# Phenylalanine--tRNA ligase beta subunit, B5 domain (*Borrelia garinii* subsp. *bavariensis*): substitutions in a helical minibinder

Target sequence: YFQEEVEFDVKNVNRLLGNNLTLERICLNLKKMGVSSYSRDFKNYIVPPFYRNDFLHEVDVIEDVMIGEGLASFYP

Starting binder: SFRRALIEAMRIVIDAPEDMPFDELEARVHRVVNELYPPGAPGYDRLQKIVRMILRRYELARKDPEAARFYKARLRYLLDNQ

This is the structural model for those sequences.
């Protein structure tokens, strides 16, 4: 089973979600959603699970992070 | 509020009939979100980007009824565990 990996940047995740999550916390949230992640050459990637076809762009990764984190910290 | 507007956007997507035209769904979501959190409010641009993210992902998912149900389930999980 092989899918294209999708790159994400911690700064971009936090900028969109209005948060200050660590890489560790982001990866934990992704794991809650069944999404594996890894880092290579100072870049971060996710590997979509075989039953998901909705990871096309970084923003898709960010949405899964949002779902894993919940809305308790969502403020303007 | 920002959070209430985001919740209502997700609820509209979750409750949308499978045969509702996407353009109609998108217009309804934007109308309700703007009523609850109008332009000029703090973080309006960020809220709009999040709403577009949700809508685009649902648009992709609804090409396959199983994918659409799964996406709605993820949104419902978020709302139930907020």
């Amino acid at each position: 089973y092989f899918q294209e990996e999708v790159e994400f940047d911690v700064k971009n995740v936090n900028r969109l979600l209005g948060n200050n999550l660590t890489l560790e916390r982001i990866c934990l949230n992704l794991k809650k959603m069944g999404v594996s992640s890894y880092s290579r050459d100072f870049k971060n990637y996710i590997v979509p699970p075989f039953y998901r076809n909705d990871f096309l762009h970084e923003v898709d990764v960010i949405e899964d992070v949002m779902i894993g984190e919940g809305l308790a910290s969502f403020y303007p | 509020s920002f959070r209430r507007a985001l919740i209502e956007a997700m609820r509209i997507v979750i409750d949308a009939p499978e045969d509702m035209p996407f353009d109609e769904l998108e217009a309804r979501v934007h109308r309700v979100v703007n009523e609850l959190y109008p332009p000029g409010a703090p973080g309006y641009d960020r809220l709009q980007k999040i709403v577009r993210m949700i809508l685009r992902r649902y648009e992709l998912a609804r090409k396959d009824p199983e994918a659409a149900r799964f996406y709605k389930a993820r949104l419902r999980y978020l709302l139930d565990n907020q």

Every structure and outcome here is computed: each comparison rests on a structure prediction model's view of the interface, and no experiment has confirmed any of them.

## 1. Design 1

Q: The starting design takes p.Arg46Val and p.Leu60Met on helix 3 and p.Tyr71Trp on helix 4. How does it compare with its parent?

A: It is far inferior by the score, so the start remains the best design so far. In the parent, Arg46 hydrogen-bonds to the backbone of target Leu16, Leu17 and Tyr75, Leu60 sits against target Asp54 and Leu56, and Tyr71 hydrogen-bonds to target Glu63. The new pose is too uncertain to read. Valine cannot hydrogen-bond through its side chain, which may contribute, but the three changes are not separated.

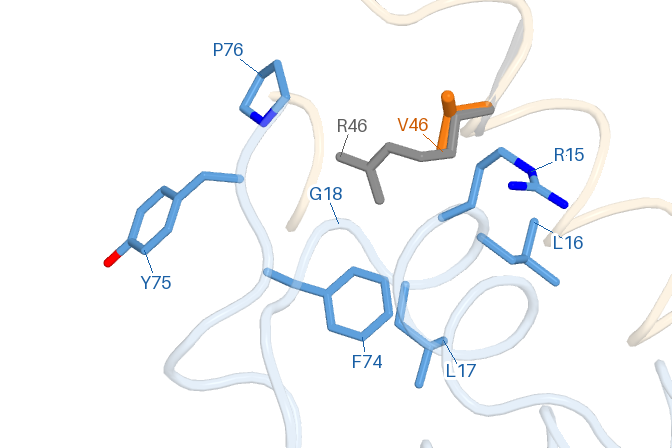
Close-up of p.Arg46Val laid onto the earlier design's pose, with the old side chain gray, the new one orange and target residues including Leu16, Leu17 and Tyr75 blue. Only one of the repeated predictions is pictured each time, with dashes for its possible hydrogen bonds; the description keeps to bonds found in a majority of the models.

## 2. Design 2

Q: Now the starting design receives p.Arg3Pro on helix 1, p.Lys49Arg on helix 3 and p.Leu78Phe on helix 4. What is the result?

A: This design is far inferior by the score, and the start is kept. Arg3 had bonded to the backbone of target Leu71, Lys49 had rested on target Leu16, and Leu78 had filled a patch formed by target Ile67, Gly70 and Leu71. No dependable pose replaces these contacts. Proline removes a charged, hydrogen-bonding side chain, a possible reason, though the trio is tested only together.

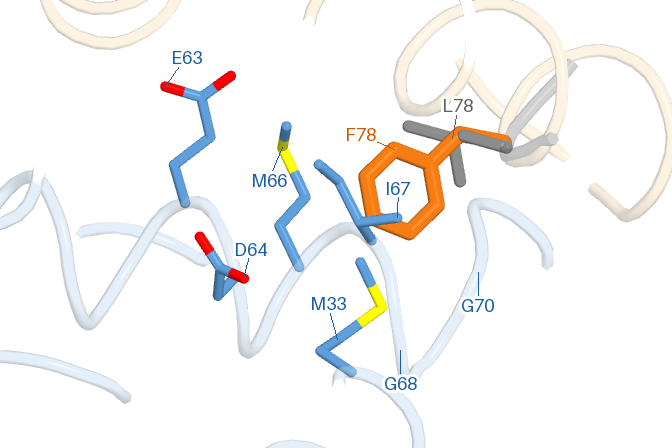
Close-up of p.Leu78Phe laid onto the earlier design's pose, with target residues including Met66, Ile67 and Gly70.

## 3. Design 3

Q: The starting design takes p.Lys49Arg and p.Leu60Arg on helix 3, with p.Leu78Phe on helix 4. Does this set help?

A: It is superior by the score and becomes the best design so far, carrying Arg49, Arg60 and Phe78 forward. Arg49 now hydrogen-bonds to the backbone of target Arg15 and Leu16. Arg60 keeps its contact with target Leu56 and adds a salt bridge to target Asp60. Phe78 extends its hydrophobic contacts to target Met66 and Phe74. Added charge pairing and a larger aromatic surface plausibly help. Arg49 and Phe78 were also in design 2, so those two alone do not guarantee a gain.

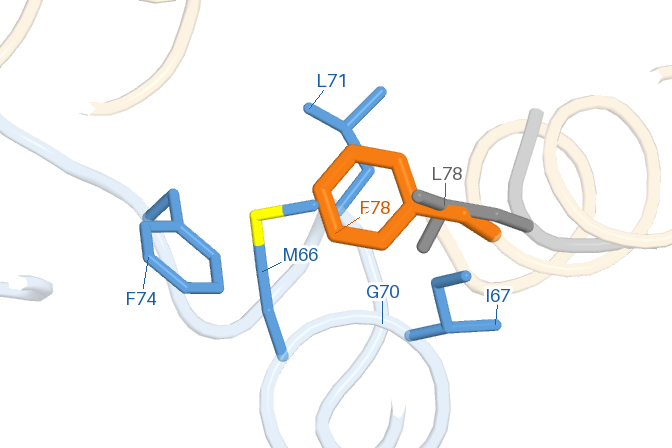
Close-up of p.Leu78Phe, with target Met66, Ile67, Gly70, Leu71 and Phe74.

## 4. Design 4

Q: To the best design so far, add p.Arg46Ser and p.Ile50Leu on helix 3 and p.Arg74Lys on helix 4. What follows?

A: The score puts it far below its parent, which stays in place. Ser46 loses the hydrogen bonds Arg46 made to target Leu17, Asn19 and Tyr75, leaving only a faint contact with target Gly18. Leu50 actually gains contact with target Leu16 and Leu17, and Lys74 keeps the salt bridge to target Asp54 while adding Glu63 and Asp64. The short serine is therefore the likeliest weak point, an inference rather than an isolated result.

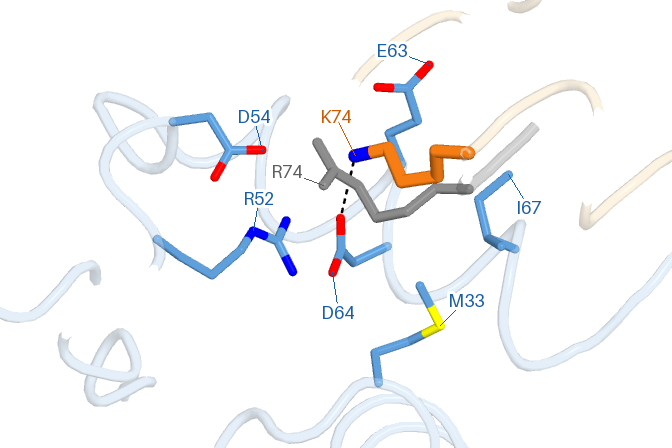
Close-up of p.Arg74Lys, with target Met33, Arg52, Asp54, Glu63, Asp64 and Ile67.

## 5. Design 5

Q: What if the best design so far takes p.Phe2Pro and p.Arg3Leu on helix 1 and p.Arg57Phe on helix 3?

A: It turns out far inferior by the score, and nothing is carried forward. Phe2 had touched target Tyr75 and Pro76, and Arg3 target Phe74 and Tyr75. Arg57 had formed salt bridges with target Asp54, Asp60 and Asp64. The new arrangement cannot be placed reliably. Phenylalanine has no charge to offer these acids, a probable part of the loss, but the effects of the three are not separated.

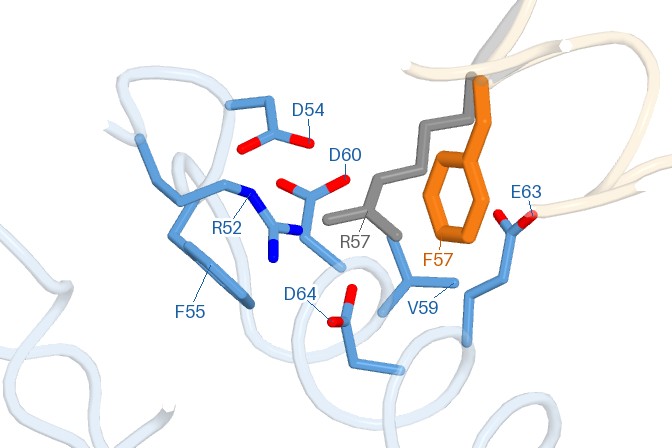
Close-up of p.Arg57Phe laid onto the earlier design's pose, with target residues including Asp54, Asp60, Glu63 and Asp64.

## 6. Design 6

Q: The best design so far is given p.Ile54Asn on helix 3, p.Arg74Leu on helix 4 and p.Gln82Tyr in the C-terminal loop. Where does it land?

A: It lands far below by the score, so its parent is retained. Ile54 had lain against target Met66, Arg74 had paired with target Asp54, and Gln82 had rested on target Leu71. The prediction gives no trustworthy new contacts. One reading is that the set puts a polar group beside a hydrophobic residue and removes a charge facing an acid; which matters more is unresolved.

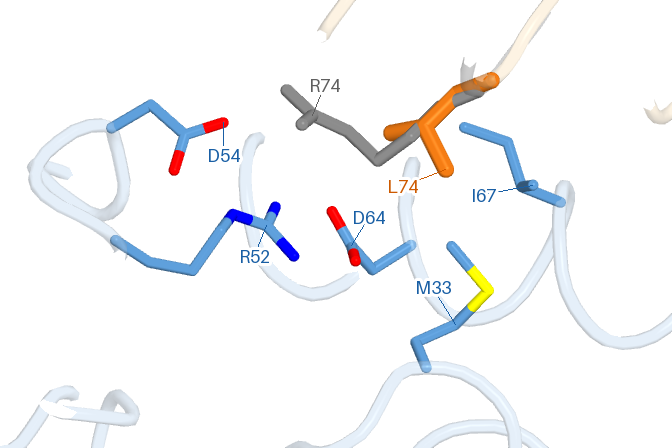
Close-up of p.Arg74Leu laid onto the earlier design's pose, with target Met33, Arg52, Asp54, Asp64 and Ile67.

## 7. Design 7

Q: Consider p.Ile7Ala on helix 1, p.Ile50Arg on helix 3 and p.Leu75Lys on helix 4, all placed in the best design so far. How does the new design rank?

A: It ranks as far inferior by the score, and the parent stands. Ile7 had contacted target Leu71 and Ile50 target Phe74, while Leu75 only grazed target Glu63. The altered interface is not resolved with confidence. Shrinking one hydrophobic side chain and charging two others plausibly costs nonpolar contact, although no single substitution can be blamed.

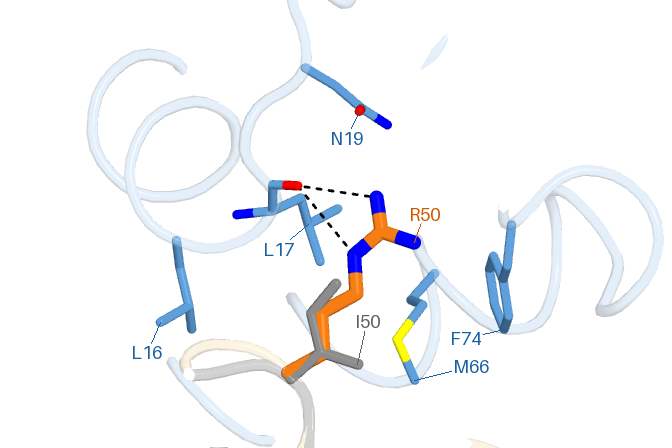
Close-up of p.Ile50Arg, with target Leu16, Leu17, Asn19, Met66 and Phe74.

## 8. Design 8

Q: The best design so far takes p.Arg3Pro on helix 1, p.Arg46Gln on helix 3 and p.Tyr77Leu on helix 4. Better or worse?

A: Superior by the score: Pro3, Gln46 and Leu77 join the best design so far. Pro3 keeps Arg3's contacts with target Phe74 and Tyr75, and Leu77 keeps Tyr77's with target Met33 and Ile67. Gln46 bonds to the backbone of target Leu16 and Leu17, giving up Asn19 and Tyr75. An uncharged polar side chain evidently can serve here. Proline, present in the failed design 2, is tolerated in this setting; the source of the gain remains unassigned.

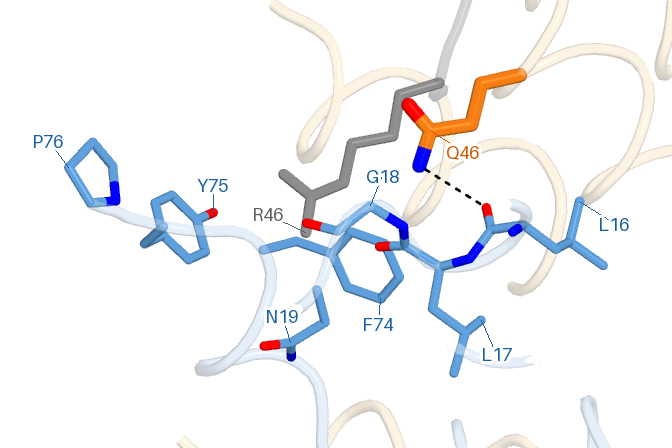
Close-up of p.Arg46Gln, with target residues including Leu16, Leu17, Asn19 and Tyr75.

## 9. Design 9

Q: Next come p.Met53Val and p.Arg57Tyr on helix 3 with p.Arg74Ile on helix 4, again in the best design so far. What does the model predict?

A: A far inferior design by the score, which is set aside. Met53 had reached target Val59, Glu63 and Met66; Arg57 had paired with target Asp54, Asp60, Glu63 and Asp64; Arg74 had also paired with Asp54. With the new pose unclear, their replacements' contacts are unknown. Losing two positive charges opposite an acidic surface is a reasonable explanation, with the shorter valine a possible further cost.

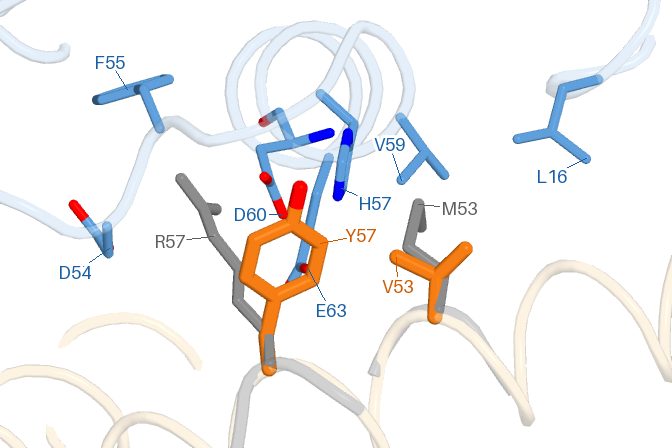
Close-up of p.Arg57Tyr and p.Met53Val laid onto the earlier design's pose, with target residues including Asp54, Val59, Asp60 and Glu63.

## 10. Design 10

Q: The best design so far receives p.Arg49Asn on helix 3, plus p.Arg74Ser and p.Leu79Phe on helix 4. Does the balance shift?

A: Hardly: the two are level by the score, and the parent is kept. Asn49 loses the contact with target Leu16, and Ser74 gives up the salt bridge to target Asp54, merely brushing target Ile67. Phe79, however, makes firmer contact with target Leu71 than Leu79 did. Extra aromatic contact may offset the lost charge, so Arg74's salt bridge does not look indispensable in this combination.

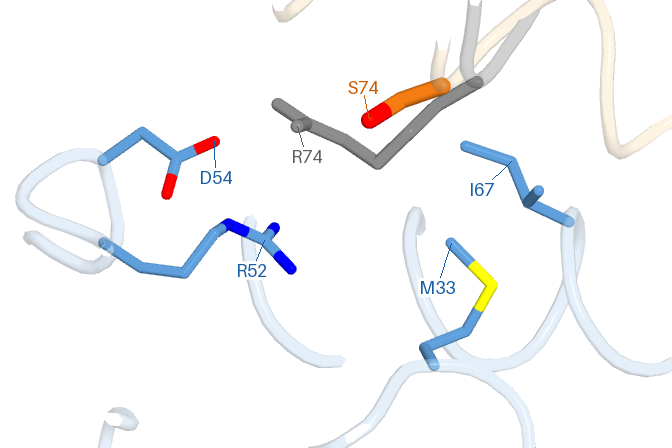
Close-up of p.Arg74Ser, with target Met33, Arg52, Asp54 and Ile67.

## 11. Design 11

Q: How does the best design so far respond to p.Gln46Ala and p.Ile50Val on helix 3 and p.Tyr71Trp on helix 4?

A: Poorly: it is far inferior by the score, and the parent remains. Gln46 had bonded to the backbone of target Leu16 and Leu17, Ile50 had covered target Leu16 and Phe74, and Tyr71 had bonded to target Glu63. The replacement pose is unreliable. Alanine's side chain cannot hydrogen-bond, a likely handicap, but the other two changes may share responsibility.

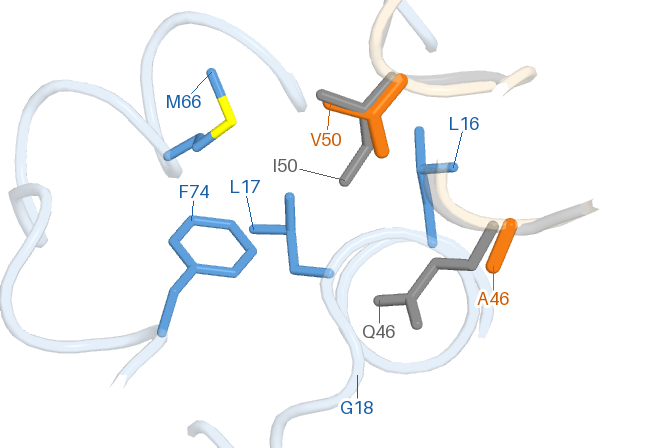
Close-up of p.Ile50Val and p.Gln46Ala laid onto the earlier design's pose, with target Leu16, Leu17, Gly18, Met66 and Phe74.

## 12. Design 12

Q: In the best design so far, helix 1 takes p.Pro3Arg, helix 2 p.Glu35Ala and helix 4 p.Tyr71His. What is the outcome?

A: The design is far inferior by the score and is not adopted. Arg3 exchanges Pro3's contacts with target Phe74 and Tyr75 for target Leu71. Position 35 touches nothing on the target before or after. His71 loses Tyr71's hydrogen bond to target Glu63 and keeps only marginal contact. That lost bond is a plausible cause, but the return to arginine at position 3 is tested alongside it.

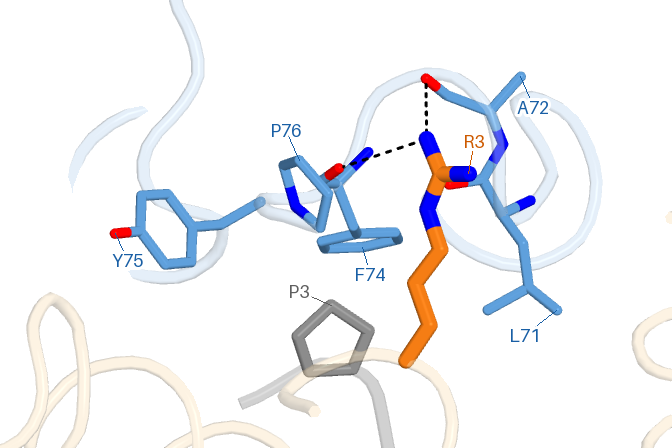
Close-up of p.Pro3Arg, with target Leu71, Ala72, Phe74, Tyr75 and Pro76.

## 13. Design 13

Q: The best design so far takes p.Ile7Val on helix 1, p.Ile50Leu on helix 3 and p.Phe78Gln on helix 4. How does this compare?

A: Far inferior by the score, so the parent keeps its place. Val7 retains only a trace of contact with target Leu71. Leu50 moves from target Leu16 and Phe74 to Leu17. Gln78 keeps target Ile67 and Leu71 but loses Met66, Gly70 and Phe74. Replacing a large aromatic with a polar side chain probably weakens this hydrophobic patch, though all three positions lose something.

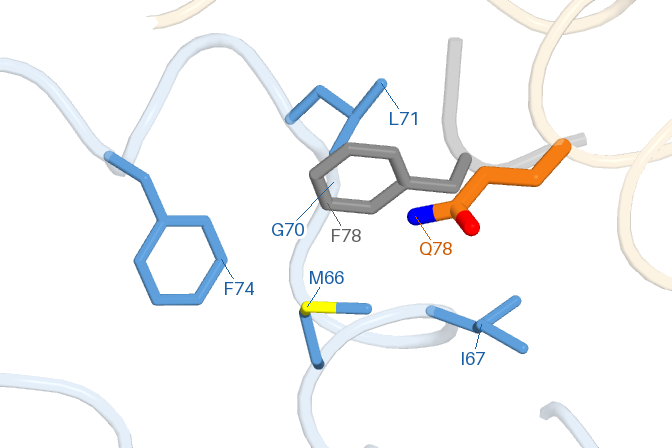
Close-up of p.Phe78Gln, with target Met66, Ile67, Gly70, Leu71 and Phe74.

## 14. Design 14

Q: Three positions without steady target contact change in the best design so far: p.Gly43Asn in a loop, p.Arg52Asp on helix 3 and p.Glu66Arg on helix 4. Can they matter?

A: By the score they do: the design is superior, and Asn43, Asp52 and Arg66 are carried forward. None of them gains a target contact. Elsewhere, Met53 reaches target Ile62 and Gln82 bonds to the backbone of target Leu71, while Phe78 loses target Met66 and Phe74. These mixed shifts do not explain the gain.

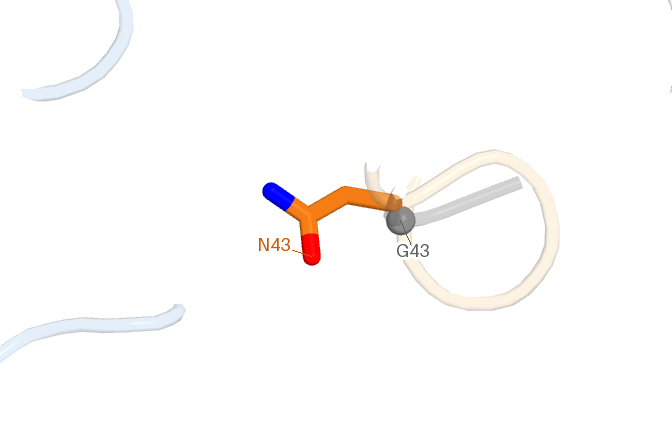
Close-up of p.Gly43Asn, with no target residue close enough to be drawn.

## 15. Design 15

Q: Suppose the best design so far takes p.Asn43Gly in its loop and p.Tyr71His and p.Phe78His on helix 4. What happens?

A: It proves far inferior by the score, and the parent is retained. Gly43 only grazes target Pro76. His71 trades the hydrogen bond to target Glu63 for one to Asp54. His78 keeps target Ile67 and picks up Met33, but loses Gly70 and Leu71. Histidine is smaller and more polar than phenylalanine, which may suit this patch less well; the separate contributions stay unknown.

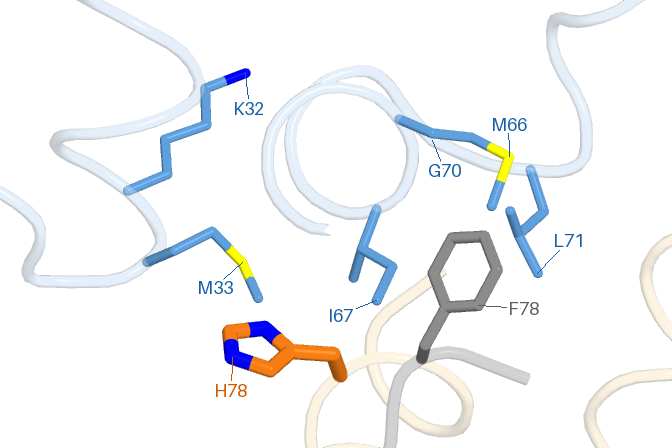
Close-up of p.Phe78His, with target Lys32, Met33, Met66, Ile67, Gly70 and Leu71.

## 16. Design 16

Q: Into the best design so far go p.Phe2Asn on helix 1 and p.Met53Val and p.Ile54Lys on helix 3. Where does that leave it?

A: Far inferior by the score, with no change carried forward. Phe2 had contacted target Phe74, and Met53 had spanned target Val59, Ile62, Glu63 and Met66; Ile54 made only slight contact with Glu63 and Met66. The new contacts cannot be read with confidence. Less hydrophobic surface is a sensible explanation for the set as a whole.

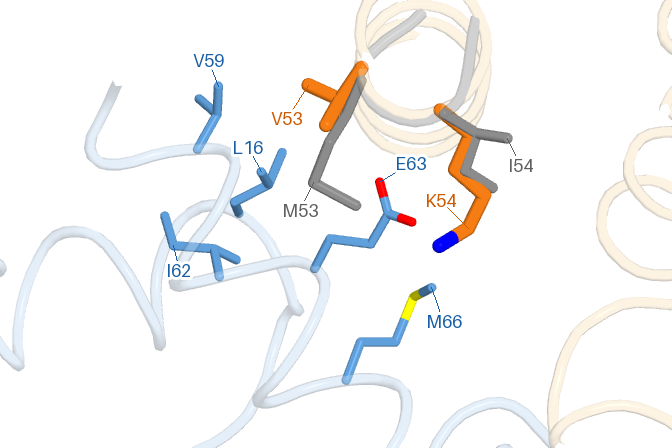
Close-up of p.Met53Val and p.Ile54Lys laid onto the earlier design's pose, with target Leu16, Val59, Ile62, Glu63 and Met66.

## 17. Design 17

Q: The best design so far is changed by p.Pro3Arg on helix 1, p.Arg49Glu on helix 3 and p.Tyr71His on helix 4. Is anything gained?

A: Some contacts are, yet the design is far inferior by the score and its parent stays. Arg3 hydrogen-bonds to the backbone of target Leu71, Ala72 and Phe74. Glu49 still touches target Leu16, but His71 loses the bond to target Glu63. Arg74 also switches its salt bridge from target Asp54 to Glu63. Losing the tyrosine's bond may outweigh the new ones, though the substitutions are not separated.

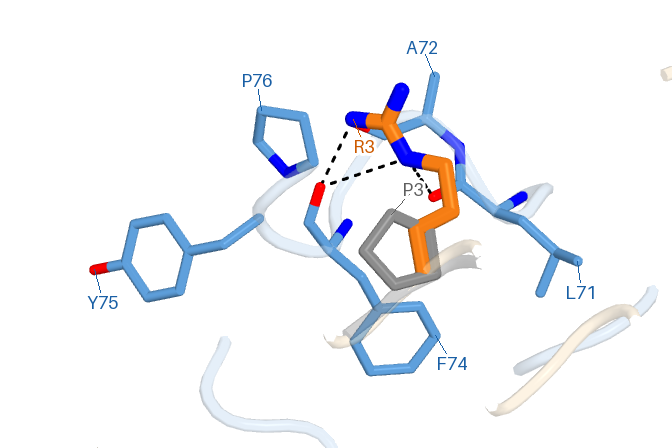
Close-up of p.Pro3Arg, with target Leu71, Ala72, Phe74, Tyr75 and Pro76.

## 18. Design 18

Q: Finally, p.Met53Phe and p.Arg57Leu on helix 3 and p.Phe78Gln on helix 4 enter the best design so far. How do they fare?

A: The result is far inferior by the score, and the parent is kept. Met53 had covered target Val59, Ile62, Glu63 and Met66, Arg57 had paired with target Asp54, Asp60, Glu63 and Asp64, and Phe78 had lain on target Ile67, Gly70 and Leu71. No firm pose shows what replaces them. Leucine cannot pair with the acids, a likely contributor within an unseparated set.

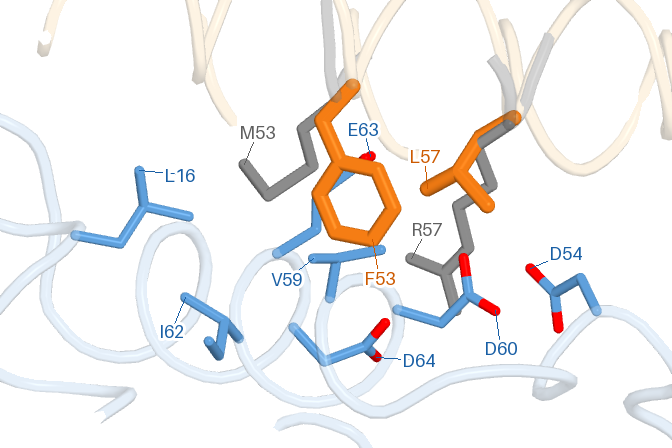
Close-up of p.Arg57Leu and p.Met53Phe laid onto the earlier design's pose, with target residues including Asp54, Asp60, Ile62, Glu63 and Asp64.

## The best design overall

Design 14 is the best overall, and far superior to the starting design by the score.

Final binder: SFPRALIEAMRIVIDAPEDMPFDELEARVHRVVNELYPPGAPNYDQLQRIVDMILRRYERARKDPRAARFYKARLRLFLDNQ

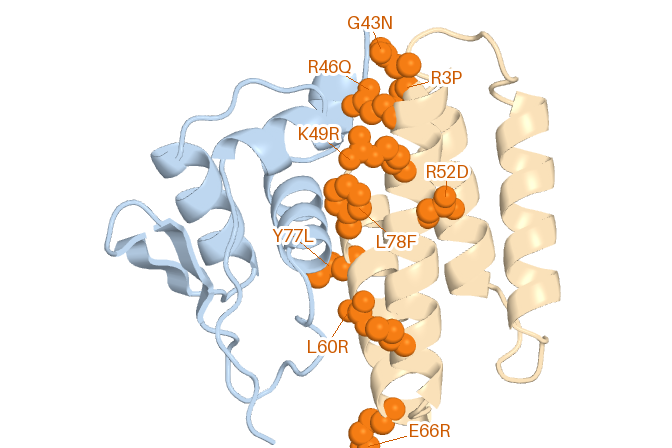
The whole final complex, with the target pale blue, the binder pale orange and the side chains that differ from the start shown as orange spheres.

## What this target wants from a binder

The predictions favor a binder that matches two kinds of surface. Against target Asp54, Asp60, Glu63 and Asp64, Arg57 is the central positive charge: phenylalanine, tyrosine and leucine there all appear in far inferior designs. Arg60 adds to this pairing in a superior set. Arg74 also pairs with Asp54, but serine in its place accompanies a level result, so its charge seems helpful rather than essential.

Around target Leu16, Ile67, Leu71 and Phe74, the modelled interface favors hydrophobic side chains: Phe2, Ile7, Ile50 and Phe78, with Met53 reaching toward Val59, Ile62 and Met66. Polar replacements at position 78 fare badly, and so do the tested changes at 50 and 53, even to other hydrophobic residues. Position 46 favors a long polar side chain that reaches the backbone of Leu16 and Leu17; arginine and glutamine both serve, while valine, serine and alanine sit in losing sets. Tyr71 is best kept for its bond to Glu63, since tryptophan and histidine never accompany a gain.

Position 3 depends on context, and position 49 seems more tolerant. Most of these lessons come from substitutions made in threes, so they are leads to test singly. Design 14 adds a caution: residues without target contact can also shift the prediction, for reasons the contacts do not show.